The surface this nanobody covers is a patch of helices, edged by strands and loops, on a bacterial iron-molybdenum cofactor biosynthesis protein. All structures and binding effects described here come from computation, and none has been measured.

Target sequence: MKIAIASNDGQTIAGHFGRTRGFVFYEVENGKIVHKEYRTNDFTGHARGMSGQSHDMDRHGPILFALSGCQAVISQGMGRRIYDDLQSAGIEAFIVRETDTDKAVELYIKQELQDNPDEGCEH

Starting nanobody: QWQLVESGGGLVQAGGSLRLSCTASGFTLPLAVMGWYRQTAGNEREWVAFIFLGGLTLYADSVKGRFTISRDNAKNTVYLQMNSLKPEDTAVYYCAAGDYDEVGVTHWGQGTPVTVSS

Co-folded model of the target and the binder:
């Protein structure tokens, strides 16, 4: 299974899903992390470094498309539209207080990761 | 083996309508998402509309209210109904699909040209 974590640096969890530079992708097999990779948000073919992240709406569809293979997505914050759309796409969405990406995945695997949907959502 | 086959493109006058189809075949698992990108000369591909296996639909702002995406899961086919077409909708339209176990677009069609004349 695959888990994606919003991150601007590949190590810490981003505060805003829609404006993050990229995602850390984890592959988990038999309760263990078998792959970890940080990918920047150039999934749509937009050139890197153009700050193509100026509009959450411009990236909304391509981001969800890129994450469609993930079981869960983790961020410290995301808009209500993105949170609801992830759920409607069958992707678990977690708004967490955790700051370290590796630790958040470990907590998720143990079924101990807390979701805080009221803390990160905005209207 | 696997194929994404597009049809329905062509020439149409502004204000007219076209319906694009994309049929997926040769896949062993359901596709998590299917949809459409388009590309004009000198530009990168831009997204148009997506439909997810669970029924969620998303539209780019430039087509919202004019285009409708739908999916026939029994036929593994997505449709793009394009109404109130404008010359700026002229592009090559690409079917795109994403597998459940993969990140991003994993499969592309060959593209179907759409020309909207004024």
């Amino acid at each position: 299974m695959k888990i994606a974590i919003a991150s601007n640096d590949g190590q810490t969890i981003a505060g805003h899903f829609g404006r993050t530079r990229g995602f850390v992708f984890y592959e988990v097999e038999n309760g263990k992390i078998v792959h970890k990779e940080y990918r920047t948000n150039d999934f749509t073919g937009h050139a890197r470094g153009m700050s193509g992240q100026s509009h959450d709406m411009d990236r909304h569809g391509p981001i969800l498309f890129a994450l469609s293979g993930c079981q869960a997505v983790i961020s410290q914050g995301m808009g209500r539209r993105i949170y609801d759309d992830l759920q409607s796409a069958g992707i678990e969405a977690f708004i967490v207080r955790e700051t370290d990406t590796d630790k958040a995945v470990e907590l998720y695997i143990k079924q101990e990761l807390q979701d805080n949907p009221d803390e990160g959502c905005e209207h | 083996q696997w194929q994404l086959v597009e049809s329905g493109g062509g020439l149409v006058q502004a204000g007219g309508s076209l319906r694009l189809s994309c049929t997926a075949s040769g896949f062993t698992l359901p596709l998590a998402v299917m949809g459409w990108y388009r590309q004009t000369a000198g530009n990168e591909r831009e997204w148009v509309a997506f439909i997810f296996l669970g029924g969620l639909t998303l539209y780019a702002d430039s087509v919202k209210g004019r285009f409708t995406i739908s999916r026939d899961n029994a036929k593994n086919t997505v449709y793009l109904q394009m109404n109130s077409l404008k010359p700026e909708d002229t592009a090559v339209y690409y079917c795109a699909a994403g597998d459940y176990d993969e990140v991003g677009v994993t499969h592309w069609g060959q593209g179907t040209p759409v020309t909207v004349s004024s």

Residues are numbered sequentially along each chain, without an antibody numbering scheme. At the start, the binder's CDR1 and CDR2 loops and framework residue Trp47 meet the target helix carrying Gly61, Leu64, Phe65 and Ser68. CDR2 also reaches a second target helix at Asp85, Ser88 and Ala89, while CDR3 extends from the target's Phe65 to its strand residues Lys2 and Phe25. Each variant is made from and compared with the incumbent, the best design so far. Mutations always refer to the binder.

What happens when Phe52Thr, Leu58Ser and Val105Tyr are made together?

The predicted effect is strongly negative. Originally, Phe52 lies against the target's Leu64, Phe65, Ser68 and Ala89, Leu58 against its His60 and Leu64, and Val105 against its Phe65. The variant cannot be placed reliably on the target. Trading two hydrophobic side chains for small polar ones may strip away useful packing, but no single mutation can be blamed.

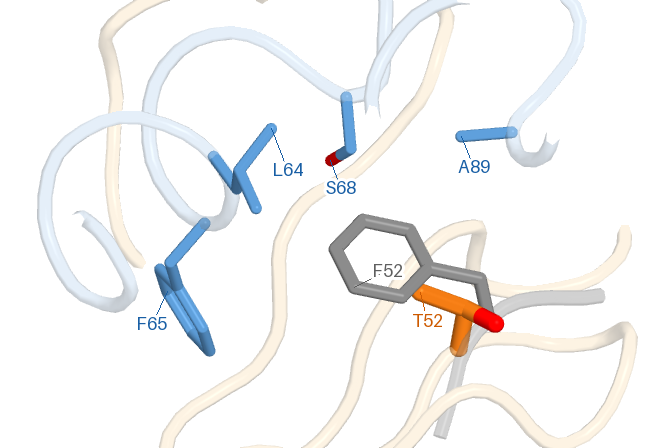
Phe52Thr, with the old side chain in gray, the new one in orange and target residues Leu64, Phe65, Ser68 and Ala89 in blue. Dashes in these pictures mark polar contacts in a single prediction; only those that persist from model to model count as bonds in the text.

How does Leu56Glu fare?

It is predicted to impair binding severely. The leucine rests on the target's Asp85 and Ser88, and with glutamate no dependable binding arrangement emerges. A likely reason is repulsion between the new carboxylate and that of Asp85.

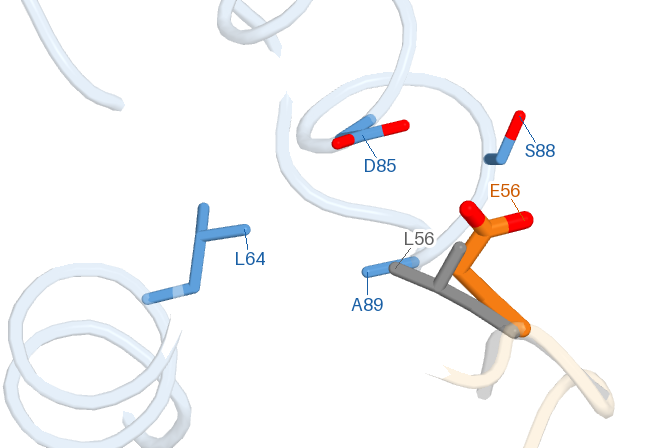
Leu56Glu beside target residues Leu64, Asp85, Ser88 and Ala89.

What does Val103Pro do in CDR3?

The predicted effect is neutral, so the starting design remains the incumbent. Valine touches the target's Phe25 and Ala66, whereas proline touches Phe25 and Arg39. The backbone of binder Tyr100 also gains a hydrogen bond to target Lys2, but the rearrangement brings no clear advantage.

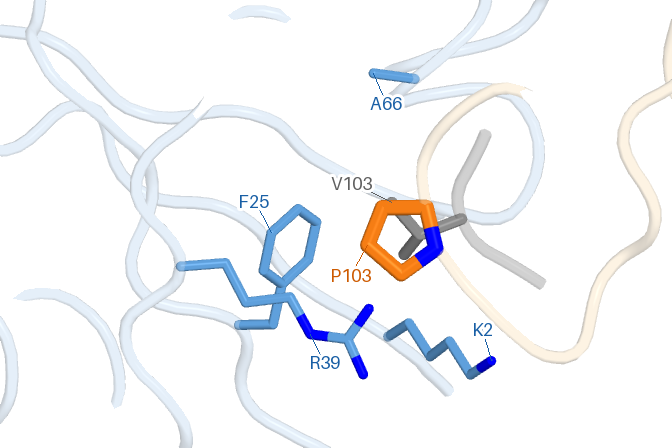
Val103Pro with target residues Lys2, Phe25, Arg39 and Ala66.

What comes of Leu29Phe in CDR1?

Predicted binding is essentially unchanged, and the mutation is set aside. Neither side chain makes lasting contact with the target, which probably explains why the extra bulk matters little.

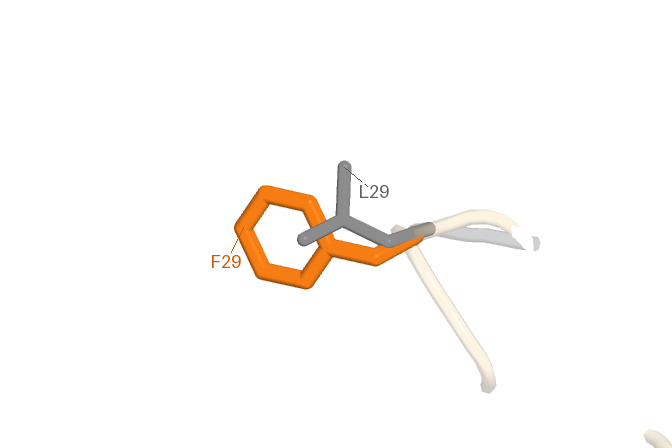
Leu29Phe, with the old binder overlaid on the new pose and no target residue near enough to draw.

How does Leu56Phe fare in CDR2?

It is predicted to improve binding, and this variant becomes the incumbent. Phenylalanine keeps the leucine's contacts with target Asp85 and Ser88 and adds Ala89, although binder Phe52 loses touch with target Phe65. A broad, uncharged ring plausibly covers more of this helix without the repulsion that glutamate would bring.

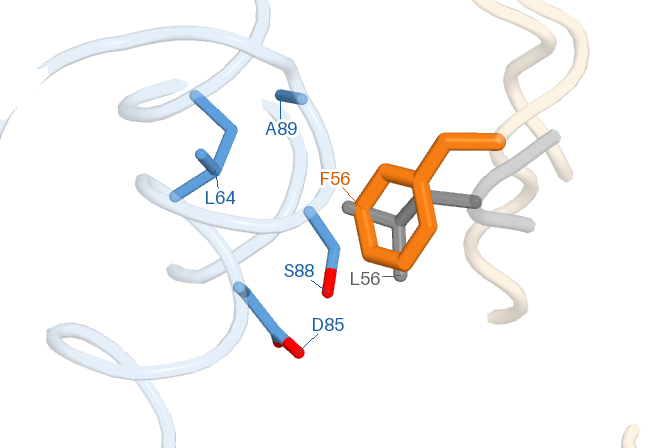
Leu56Phe beside target residues Leu64, Asp85, Ser88 and Ala89.

What follows from Gly98Phe in CDR3?

The predicted effect is negative. Glycine only grazes the target's Phe65, while the new ring lies on its Gly61 and Pro62, and the nanobody sits differently. In the incumbent, binder Trp47 and Phe50 already cover that spot, so the ring may disrupt a better arrangement.

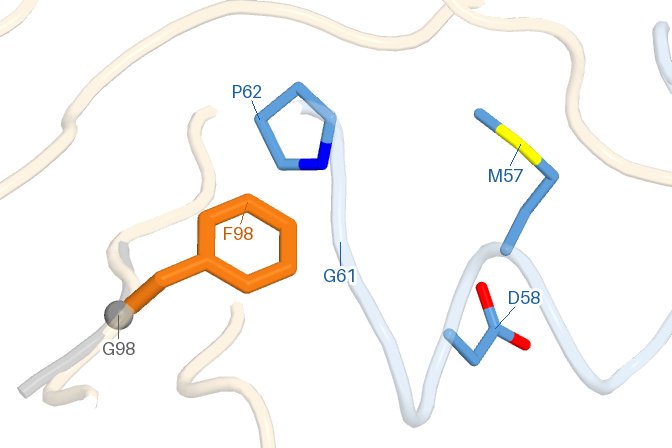
Gly98Phe near target residues Met57, Asp58, Gly61 and Pro62, with the old binder overlaid on the new pose.

What about combining Gly54Asn, Asp101Glu and Val103Pro?

The predicted effect is positive, and all three are carried forward. Where glycine had no stable contact, Asn54 forms a hydrogen bond to the backbone of target Ser88. Glu101 keeps the bond that the aspartate's backbone made to target Lys2, and Pro103 adds target Arg39 to the valine's partners, Phe25, Phe43 and Ala66. Elsewhere, binder Glu102 forms a salt bridge with Arg39 and binder Tyr100 meets target Gly69, while binder Leu58 leaves target His60. The proline was neutral alone in an earlier background, and the gain cannot be assigned to any one mutation.

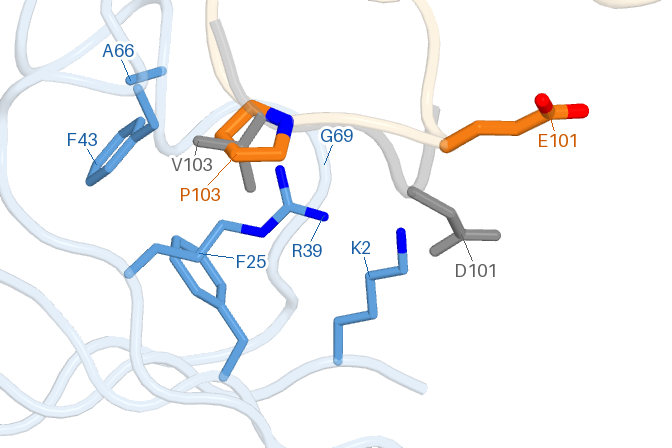
Val103Pro and Asp101Glu with target residues Lys2, Phe25, Arg39, Phe43, Ala66 and Gly69.

What does a second proline, Gly104Pro, do?

Its predicted effect is negligible, so glycine stays. The glycine merely brushes the target's Phe43, Phe65 and Ala66, whereas proline settles against Phe25 and Ala66, and binder Thr106 reaches Phe65. However, the binder loses the Glu102 salt bridge and the contacts of Pro103 with Phe25 and Val105 with Phe65. The gains and losses seem to cancel.

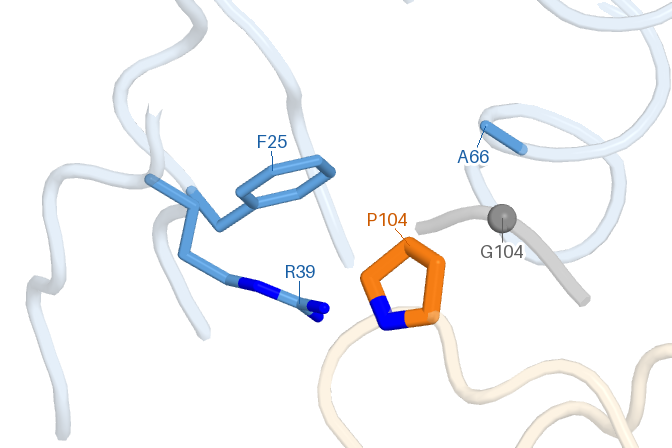
Gly104Pro near target residues Phe25, Arg39 and Ala66, with the old binder overlaid on the new pose.

How do Phe50Tyr, Phe56Lys and Pro103Asp fare as a set?

Together they are predicted to impair binding greatly. In the incumbent, Phe50 covers the target's Gly61, Pro62 and Phe65, Phe56 covers its second helix, and Pro103 nestles among its Phe25, Arg39, Phe43 and Ala66. The variant yields no trustworthy complex. Each mutation adds a polar or charged group that may be costly to bury, though their separate effects are unknown.

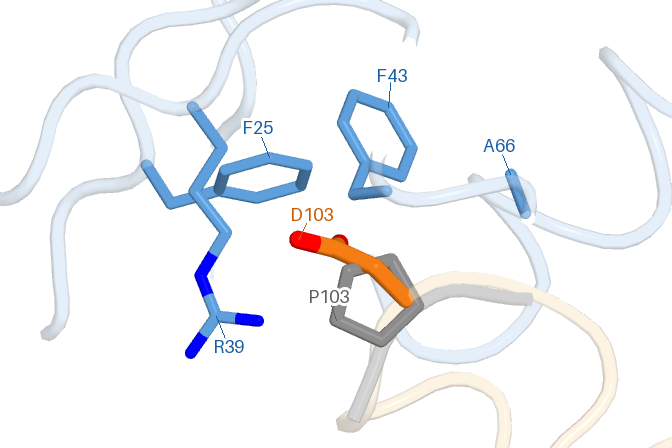
Pro103Asp near target residues Phe25, Arg39, Phe43 and Ala66, with the variant overlaid on the earlier pose.

What is the effect of Val33Trp?

The predicted effect is large and negative. Valine fits against the target's Phe65 and Ser68, and with tryptophan the nanobody's position becomes uncertain. There is probably too little room for an indole ring in the middle of this interface.

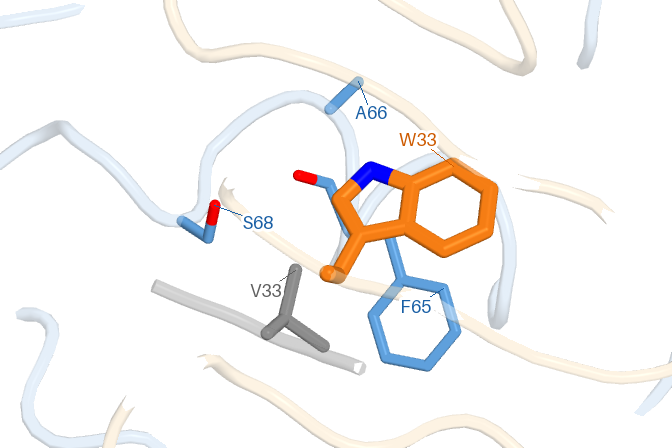
Val33Trp with target residues Phe65, Ala66 and Ser68.

What happens with Val33Phe, Asn54Tyr and Gly104Leu?

This combination is predicted to impair binding sharply. It replaces the valine on target Phe65 and Ser68, the asparagine bonded to target Ser88 and the glycine skimming target Phe43, Phe65 and Ala66, and no convincing fit remains. Crowding at binder position 33 would agree with the tryptophan result, but all three residues grow and any could contribute.

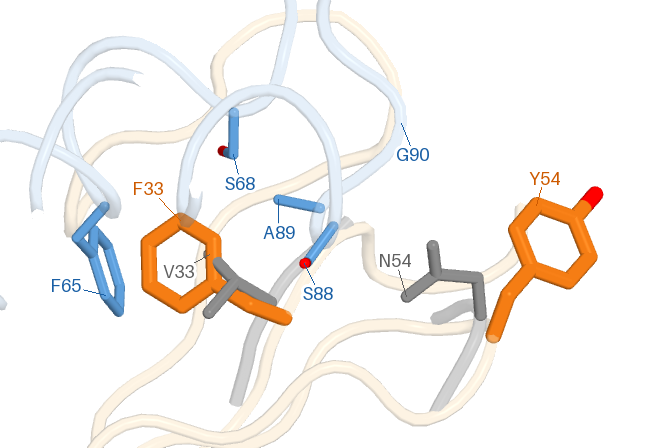
Asn54Tyr and Val33Phe near target residues Phe65, Ser68, Ser88, Ala89 and Gly90, with the variant overlaid on the earlier pose.

Where does Tyr100Asp lead?

The predicted effect is neutral, and tyrosine is retained. Aspartate gives up the ring's contact with target Gly69 but keeps the hydrogen bond to target Lys2, while binder Asn54 gains one to the backbone of target Ala89. Position 100 bonds through its own backbone, which may be why it tolerates such a different side chain.

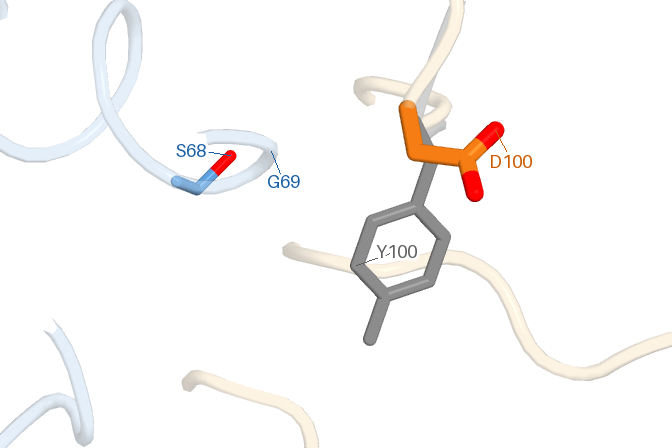
Tyr100Asp beside target residues Ser68 and Gly69.

What does Val105Ile change?

It is predicted to improve binding and becomes part of the incumbent. Valine lies on target Phe65, whereas isoleucine lies on target Arg39. Binder Pro103 gains a hydrogen bond from its backbone to Arg39 and contacts with target Lys2 and Gly69, although binder Glu102 loses its salt bridge. The slightly larger side chain appears to reseat CDR3 more snugly against the target's strands.

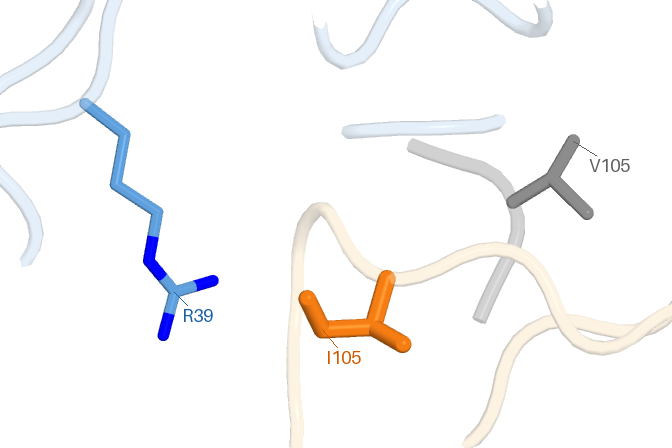
Val105Ile beside target Arg39, with the old binder overlaid on the new pose.

How does Ala32Gln compare?

The predicted effect is negative. Both residues touch target Ser68, but contacts vanish between binder Trp47 and target Asp58, binder Asn54 and target Ala89, and binder Tyr100 and target Gly69. The longer side chain may nudge the surfaces apart, at a cost that the return of the binder's Glu102 salt bridge does not offset.

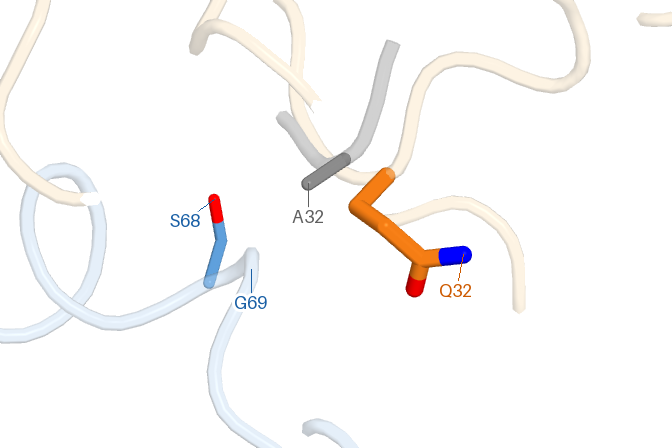
Ala32Gln beside target residues Ser68 and Gly69.

What results from Thr106Leu?

Leucine here is predicted to impair binding severely. Both the old and new side chains rest on target Phe65, so the contacts do not explain the loss.

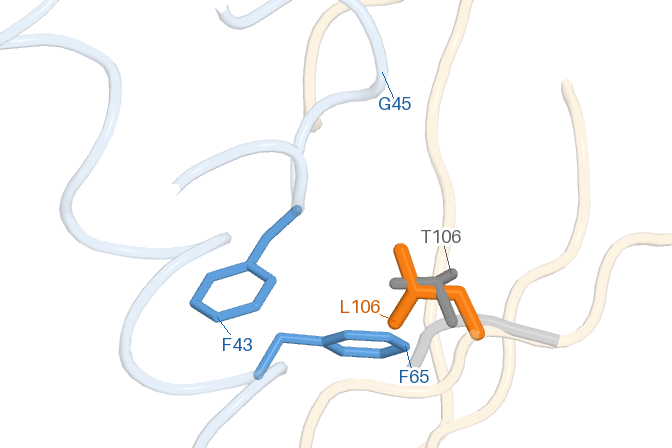
Thr106Leu with target residues Phe43, Gly45 and Phe65.

What does Phe50Leu do?

It is predicted to impair binding. Leucine keeps the ring's contacts with target Gly61 and Phe65 but exchanges Pro62 for Leu64. Binder Trp47 loses its hydrogen bond to the backbone of target Asp58, and binder Asn54 and Leu58 part from target Ala89 and Leu64, respectively. A new contact from binder Tyr37 to Phe65 and a salt bridge from binder Glu44 to target Arg48 do not compensate. A flat ring probably suits the shallow helix surface at Gly61 better than a branched chain.

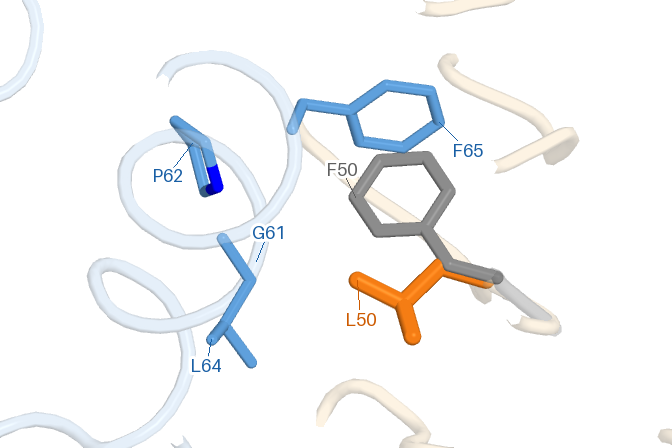
Phe50Leu with target residues Gly61, Pro62, Leu64 and Phe65.

How does Phe52Arg fare?

The predicted effect is strongly negative. Phenylalanine bridges the two target helices through Leu64, Ser68 and Ala89, whereas arginine reaches target Ile91 and the nanobody shifts. Despite some new contacts elsewhere, binder Trp47 loses its hold on target Asp58, and binder Phe50 leaves target Pro62. A charged, flexible side chain seems ill suited to this largely nonpolar groove.

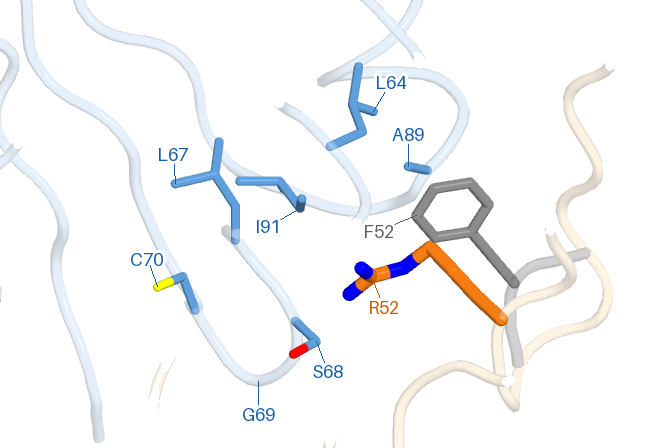
Phe52Arg among target residues including Leu64, Ser68, Ala89 and Ile91.

The best design overall carries Gly54Asn, Leu56Phe, Asp101Glu, Val103Pro and Val105Ile, which together are predicted to improve binding greatly over the start. Its interface is modelled with confidence.

Final nanobody: QWQLVESGGGLVQAGGSLRLSCTASGFTLPLAVMGWYRQTAGNEREWVAFIFLNGFTLYADSVKGRFTISRDNAKNTVYLQMNSLKPEDTAVYYCAAGDYEEPGITHWGQGTPVTVSS

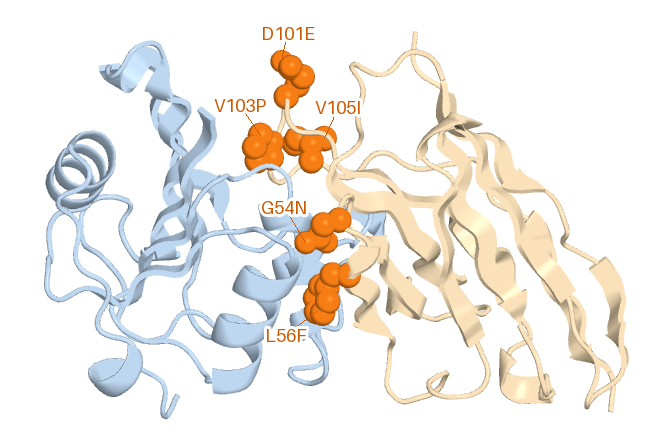
The final complex, with the target in pale blue, the binder in pale orange and the side chains that differ from the start as orange spheres.

What, then, does this target want from a binder?

The predictions favor an aromatic, largely uncharged cover for its helices. Binder Trp47 and Phe50 lie over target Gly61 and Pro62, with binder Leu58 alongside on target Leu64. Binder Phe52 spans the helices, and at position 56, facing target Asp85, Ser88 and Ala89, phenylalanine is preferred to leucine and far preferred to glutamate. Binder Asn54 adds a hydrogen bond at this edge, though its own contribution is not isolated. Opposite target Phe65 and Ser68, the favored binder residues are compact: Ala32, Val33 and Thr106.

Along the strands, the predictions favor a CDR3 that bonds through its backbone to target Lys2 and Arg39, with binder Pro103 on target Phe25 and binder Ile105 on Arg39. They argue against added bulk at binder positions 32, 33 and 98, leucine at 50 or 106, arginine at 52 and glutamate at 56. They also caution against giving up close packing for an extra salt bridge.